A binder for this site had to cover exposed hydrocarbon while accommodating the polar groups around it. The target, a phage protein from Bacillales, presented aromatic and aliphatic side chains mixed with acidic ones, beside a glycine-containing loop with accessible backbone. Burying nonpolar surface is generally favorable, but burying a charge or a backbone amide without a partner carries a cost.

Target sequence: MLTKFTEFDVAFAKQALRIEQDWTEDDIELAFFIEAARDFIRTHSQRTDAELDERPMASALVVKMVSDLYYGRSATGKVGFDVIFDNYLKLLRTFNI

Starting binder, a 94-residue minibinder: SLSALRHLFLQIMYILMPNDVPDEAFDKAYKIAMRILKKYVANGMSEDLEDVGEEIMEEFEELLEEFYGDDEEKAENIMEEIEEAVEEFLEANQ

Structure prediction before any mutation:
């Protein structure tokens, strides 16, 4: 069972990405990516937090966005928000988020 | 607060995104944000927010001069949006 959209935190992100909980070196970056993902989903779904908490696919999209931001950053040293967000606009519609 | 500062940097990144900022500038903006956030946490989140806000404005002014030095009007317009976001952050968190 996925954590609710509003309850999504760094500890859950680490679990989903298979990062050790005692590896705190990336906590600040993970928190930033979680907030970016949530803000994107709120803005483009036009749903309230309560509505998003009832949609498991919203939390699944947060996981996917954080994973893409985290590993994309590590692989290239760049943050490609613009490219990633276009793909996620399509997913929001496909999954009726 | 840490969450407010994090949100401010998100706002700044959104200000940069539609202005055709080069990839290198966007990467530097992210690194500035992470450096200031990490310092704020390392200092026990006790820094004077006016000093944090001044640091943010100085760092981003230098970044915009580096990447928009030949388009001063565009750089000034972007910087004005950043300054407004910082002022709102300071008003909400003091």

All the structures and binding changes described here were computed by a model that assessed predicted interfaces, and none was measured.

The binder's first helix lay against target A31, F32, E35, A36 and D39 and reached F81 and F85. Its second helix ran from the target loop at K78 and V79, across F32 and F33, to I28 and E29. Each round altered the template, meaning the best design so far, and was compared with it. Changes always refer to binder positions.

Round 1 changed R to I at position 6, and predicted affinity rose. In the first helix, the arginine had rested against target A31 and F32; isoleucine kept both and added E35. A compact, branched hydrocarbon probably covered this patch better than a long, flexible, charged chain. This design became the template.

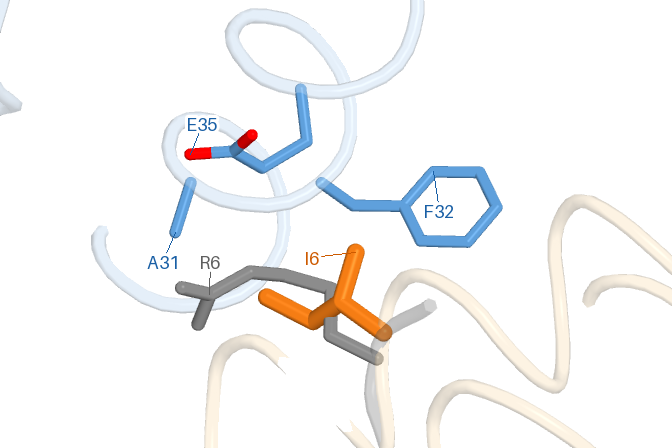
R to I at position 6 beside target A31, F32 and E35, with the old side chain gray, the new one orange and target residues blue. These views use one predicted model apiece and draw its polar contacts as dashes; only those that persist from model to model count as bonds in the text.

Round 2 combined L to V at position 10, D to S at 23 and F to Q at 26, and the predicted effect was positive. Valine retained leucine's contacts with target F32, E35 and A36 and added D39. In the second helix, serine lightly brushed the target loop, much as aspartate had. Where phenylalanine had leaned on target F81, glutamine hydrogen-bonded to the backbone of F81 and D82 and to the D82 side chain. An amide can both donate and accept hydrogen bonds, which plausibly suited this spot, though no single change could be credited. All three were kept.

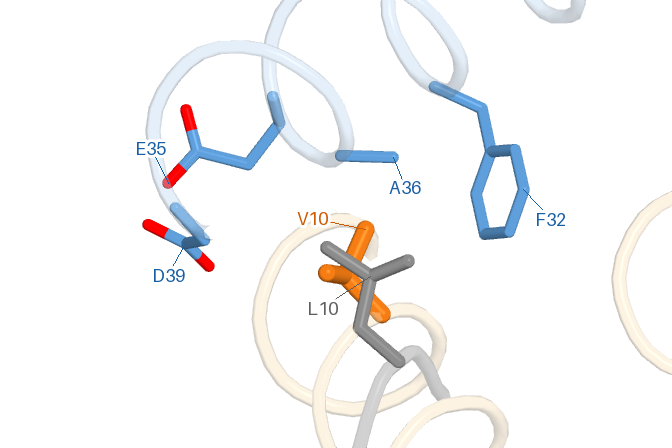
L to V at position 10, with target F32, E35, A36 and D39.

Round 3 changed H to N at position 7 and Y to R at 14, leaving predicted affinity about the same. Histidine had hydrogen-bonded to target E35 and D39, whereas asparagine only grazed E35. Arginine formed a salt bridge with target D39, giving up tyrosine's hydrogen bond to the A36 backbone and its contacts with F40 and F85. Gains and losses may have cancelled, and the template stood.

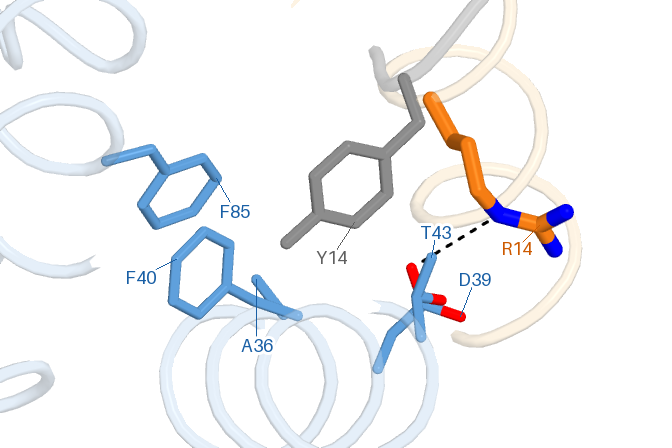
Y to R at position 14, with target A36, D39, F40 and F85.

Round 4, F to H at position 9 with V to A at 41, also had a roughly neutral predicted effect. Histidine met target F32 as phenylalanine had, while alanine retained only a trace of valine's contact with target I28. Both positions seemed somewhat tolerant, but neither change was adopted.

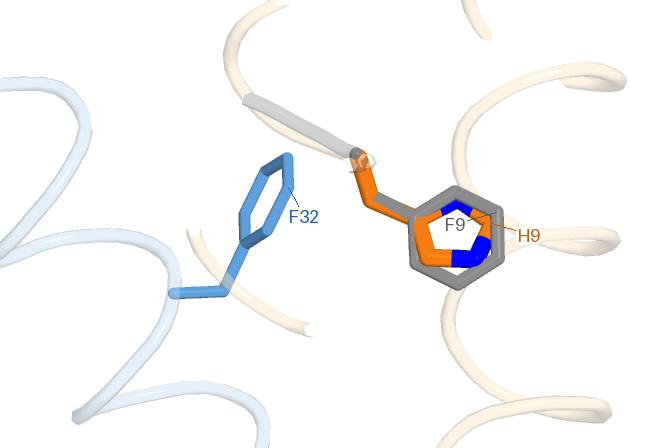
F to H at position 9, next to target F32.

Round 5 changed I to Y at position 6 and gave a far poorer predicted binder. Tyrosine kept target A31 and reached I28 but lost F32 and E35, and binder H7 lost its hydrogen bond to target E35. The large, flat ring apparently fitted poorly where isoleucine had sat, so isoleucine stayed.

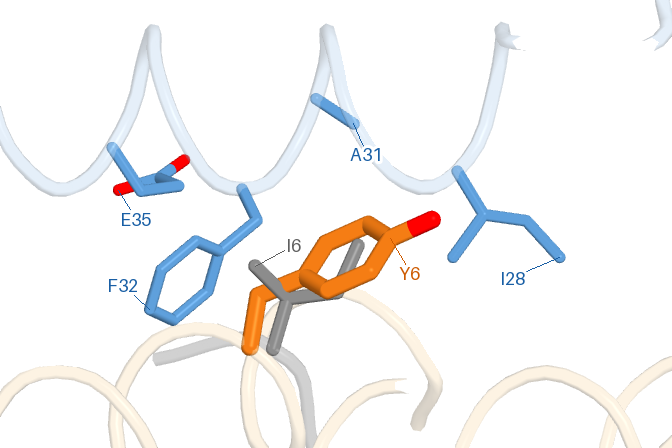
I to Y at position 6, among target I28, A31, F32 and E35.

In round 6, L to E at position 37, predicted affinity fell. Both side chains touched target I28, but glutamate brought a carboxylate to a nonpolar residue adjacent to the acidic E29, probably an unfavorable setting. Farther along the second helix, binder Q26 lost its hydrogen bonds to target D82. Leucine was retained.

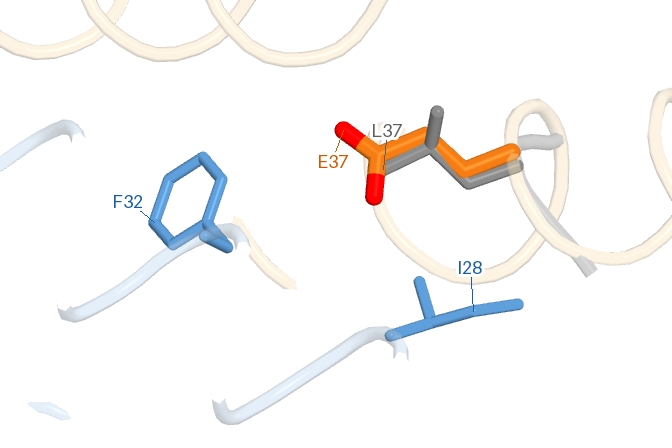
L to E at position 37, with target I28 and F32.

Round 7 paired Y to W at position 14 with Y to F at 30, and predicted affinity was essentially unchanged. Tryptophan kept target F40, lost F85 and the A36 hydrogen bond, and bonded to D39 instead. Phenylalanine preserved tyrosine's contacts with target F32, F33, R73 and F81, suggesting that the ring mattered more than the hydroxyl. The template remained as it was.

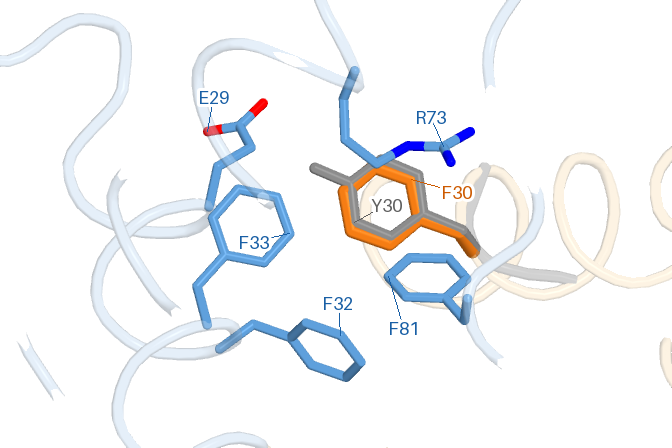
Y to F at position 30, with target F32, F33, R73 and F81.

Round 8 changed Y to R at position 14 and P to Q at 18, producing a better predicted binder. Arginine again traded the tyrosine contacts for a salt bridge with target D39. Neither residue at position 18 made steady contact with the target, although replacing proline may have eased the end of the first helix. Since arginine had also appeared in the neutral round 3, with a different companion change, the gain could not be assigned to it alone. Both changes entered the template.

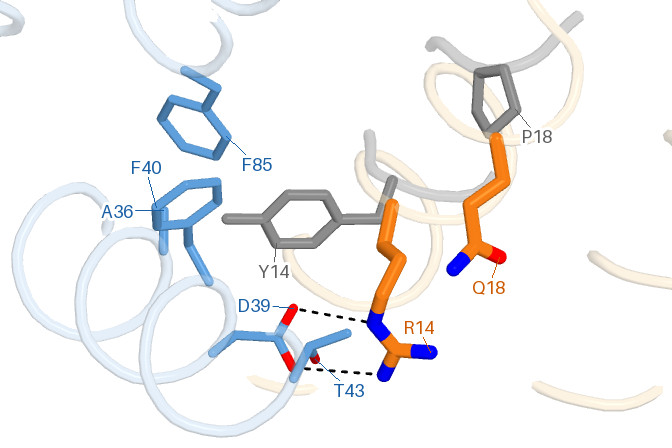
Y to R at position 14 and P to Q at 18, with target A36, D39, F40 and F85.

With M to A at position 17 and Y to L at 30 in round 9, predicted affinity fell sharply. Methionine had touched target F81, D82 and F85, but alanine reached only D82. Leucine kept target F32 while losing tyrosine's contacts with F33 and F81. Together the smaller side chains likely left the target's aromatic cluster poorly covered, and the pair was dropped.

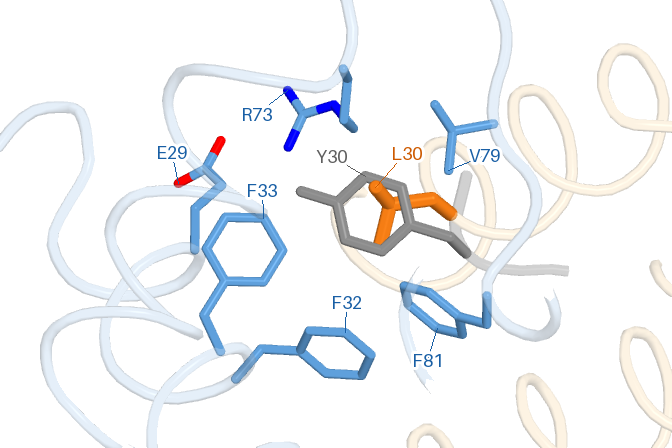
Y to L at position 30, with target F32, F33 and F81.

Round 10 changed R to H at position 14, Q to V at 26 and Y to F at 30; predicted affinity was lower. Histidine replaced the salt bridge to target D39 with a hydrogen bond. Valine touched target F81 but could not reproduce glutamine's hydrogen bond to the D82 backbone. Phenylalanine kept the aromatic contacts, as in round 7, making the two altered polar interactions the likelier causes. Nothing was carried forward.

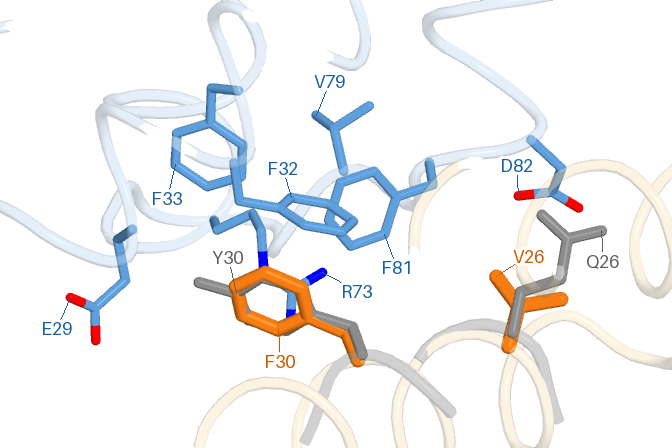
Y to F at position 30 and Q to V at 26, with target F32, F33, F81 and D82.

Round 11 combined V to L at position 10 with L to K at 37, and the predicted effect was strongly negative. The variant could not be placed reliably on the target, so its contacts offered no explanation. Leucine might have crowded valine's place by target F32 and A36, though the starting design had accommodated it, and lysine put a charge where leucine had met target I28. Both were discarded.

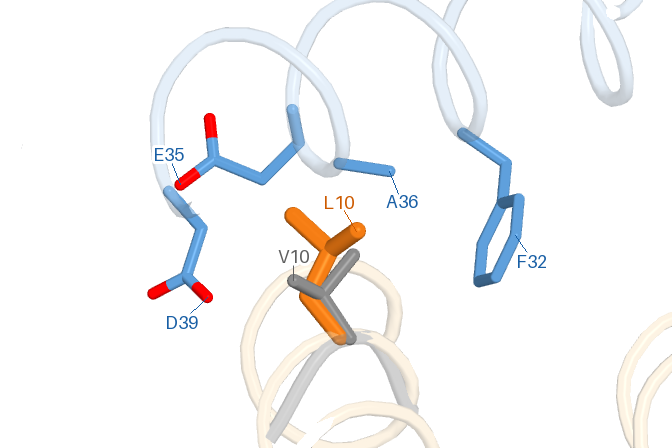
V to L at position 10, with the variant laid onto the earlier design's pose beside target F32, E35, A36 and D39.

Round 12 changed D to A at position 27 and E to K at 72, and predicted affinity was higher. Alanine gave up aspartate's hydrogen bond to the target V79 backbone but nestled against K78 and V79. Nearby, binder S23 gained hydrogen bonds to the backbone of target G80, and binder Q26 gained contact with that glycine. The small side chain may have let the helix settle against the loop. Position 72, in the fourth helix, had no stable target contact before or after, but an effect of its charge reversal could not be excluded. Both changes joined the template.

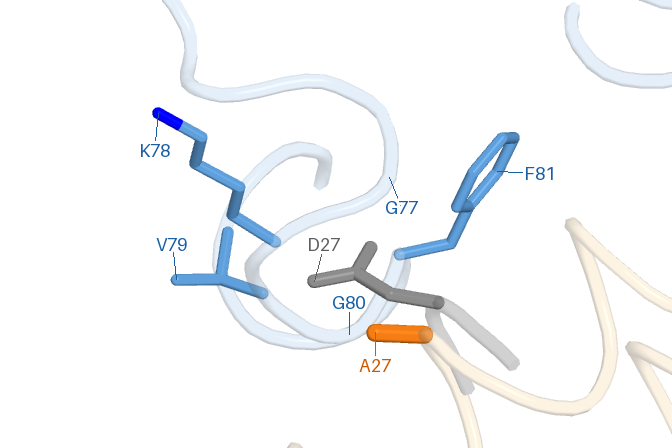
D to A at position 27, against target K78, V79 and G80.

Round 13, I to K at position 6 and Q to H at 26, yielded a much poorer predicted binder. Of isoleucine's target partners, lysine kept only A31. Histidine still touched target D82 but made none of glutamine's hydrogen bonds, and the backbone pairing of binder S23 with target G80 disappeared. Either change could have been costly, and neither was kept.

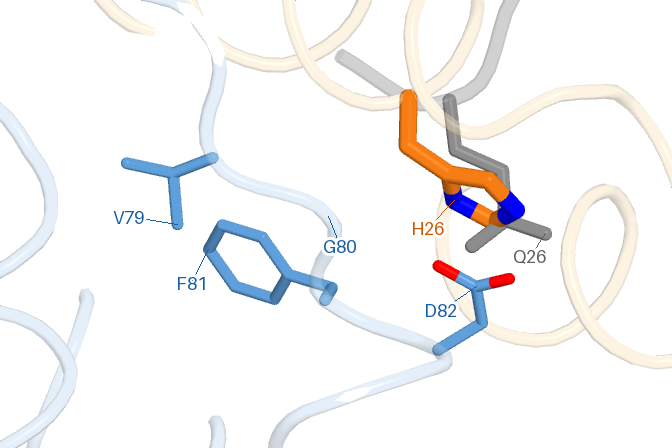
Q to H at position 26, with target G80, F81 and D82.

Round 14 changed V to L at position 10 and Q to F at 26, and predicted affinity dropped steeply. The binder shifted on the target. Leucine lost contact with target D39, phenylalanine found no lasting partner, and binder S23 lost its bonds to target G80. These reversals of round 2 suggested that valine, glutamine or both supported the template's pose, and the template was retained.

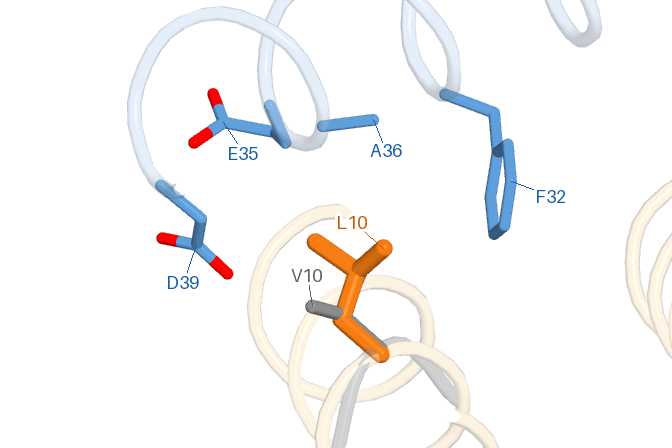
V to L at position 10, with the old binder laid onto the new pose beside target F32, E35, A36 and D39.

Round 15 brought together I to Y at position 6, A to Q at 27 and K to N at 38, with a large negative predicted effect. This time tyrosine kept isoleucine's contacts and added target I28, so lost contacts there could not explain the fall. Glutamine touched target G77 and bonded to the V79 backbone, but the links from binder S23 and Q26 to target G80 vanished. Asparagine still met target I28 but lacked lysine's salt bridge to E29. The cause remained unresolved, and all three were set aside.

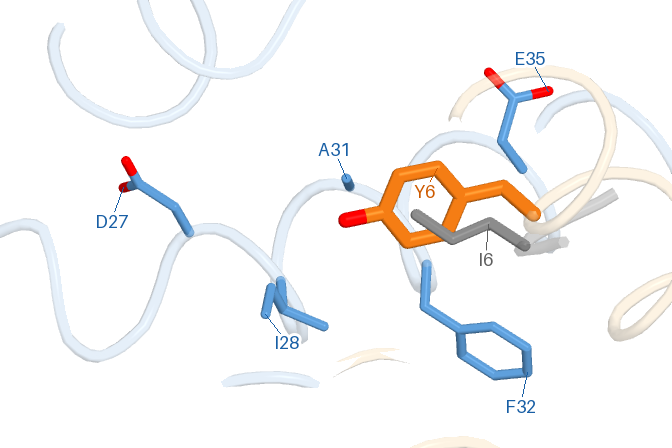
I to Y at position 6, with target I28, A31, F32 and E35.

Round 16 changed V to I at position 21, Q to K at 26 and V to I at 41, and predicted affinity was far lower. Position 21, in a binder loop, lost its faint contact with target D82, while position 41 still met target I28. Lysine formed a salt bridge with target D82, but glutamine's backbone hydrogen bonds were gone and the pose moved. A charge pair seemingly could not replace those directional bonds, although the other changes may have contributed. The template was unchanged.

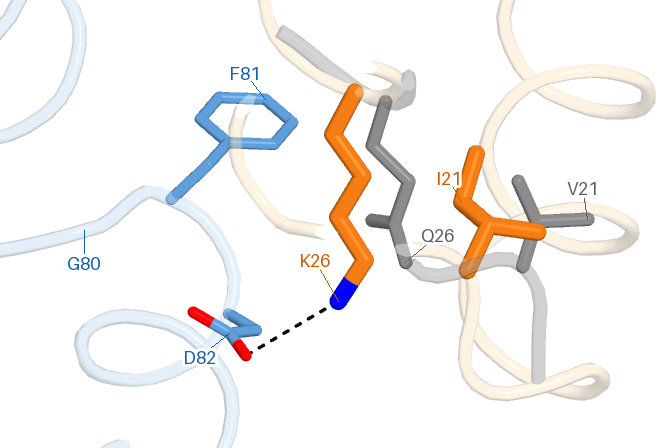
Q to K at position 26 and V to I at 21, with target G80, F81 and D82.

Round 17 changed I to A at position 6, and predicted affinity fell a long way. Alanine only skimmed target A31, F32 and E35, and binder H7 lost its hydrogen bond to target E35. A methyl group was probably too small to cover the patch, so isoleucine was kept.

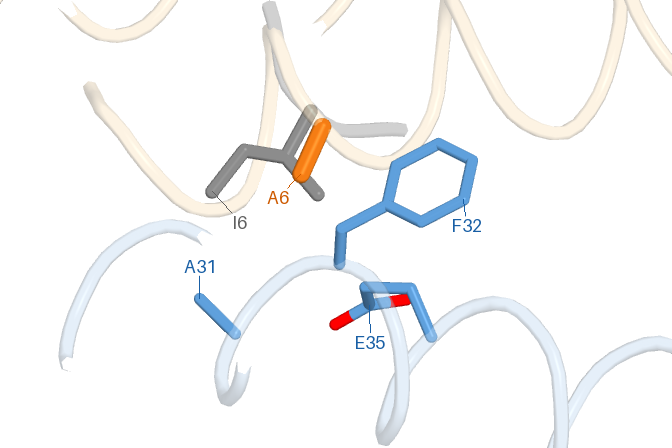
I to A at position 6, with target A31, F32 and E35.

The best design overall was the template from round 12, a far better predicted binder than the start, with a confidently modelled interface. It carried I6, V10, R14, Q18, S23, Q26, A27 and K72.

Final sequence: SLSALIHLFVQIMRILMQNDVPSEAQAKAYKIAMRILKKYVANGMSEDLEDVGEEIMEEFEELLEEFYGDDKEKAENIMEEIEEAVEEFLEANQ

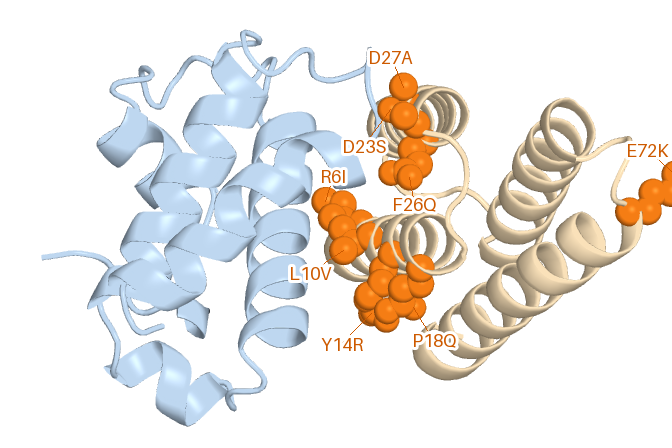
The final complex, with the target pale blue, the binder pale orange and side chains that differ from the start shown as orange spheres.

The predictions favored a well-fitted nonpolar center with specific polar partners around it. The clearest preference was for a medium-sized, branched side chain at binder position 6, over target A31 and F32, where isoleucine outperformed arginine, tyrosine and alanine in single changes. Leucine at 37 suited target I28 better than glutamate. On evidence from combined changes, the center also favored valine at 10, methionine at 17 and an aromatic ring at 30, covering target F32, F33 and F81.

Against the target loop, the favored combination was serine at 23, glutamine at 26 and alanine at 27, with backbone hydrogen bonds to target G80, F81 and D82. Binder H7, R14 and K38 supplied partners for target E35, D39 and E29, although position 14 also tolerated aromatic residues. The predictions argued against charge at 6 or 37, a much larger or smaller residue at 6, shrinking 17 and 30 together, and replacing the glutamine at 26, since every variant that did so had lower predicted affinity.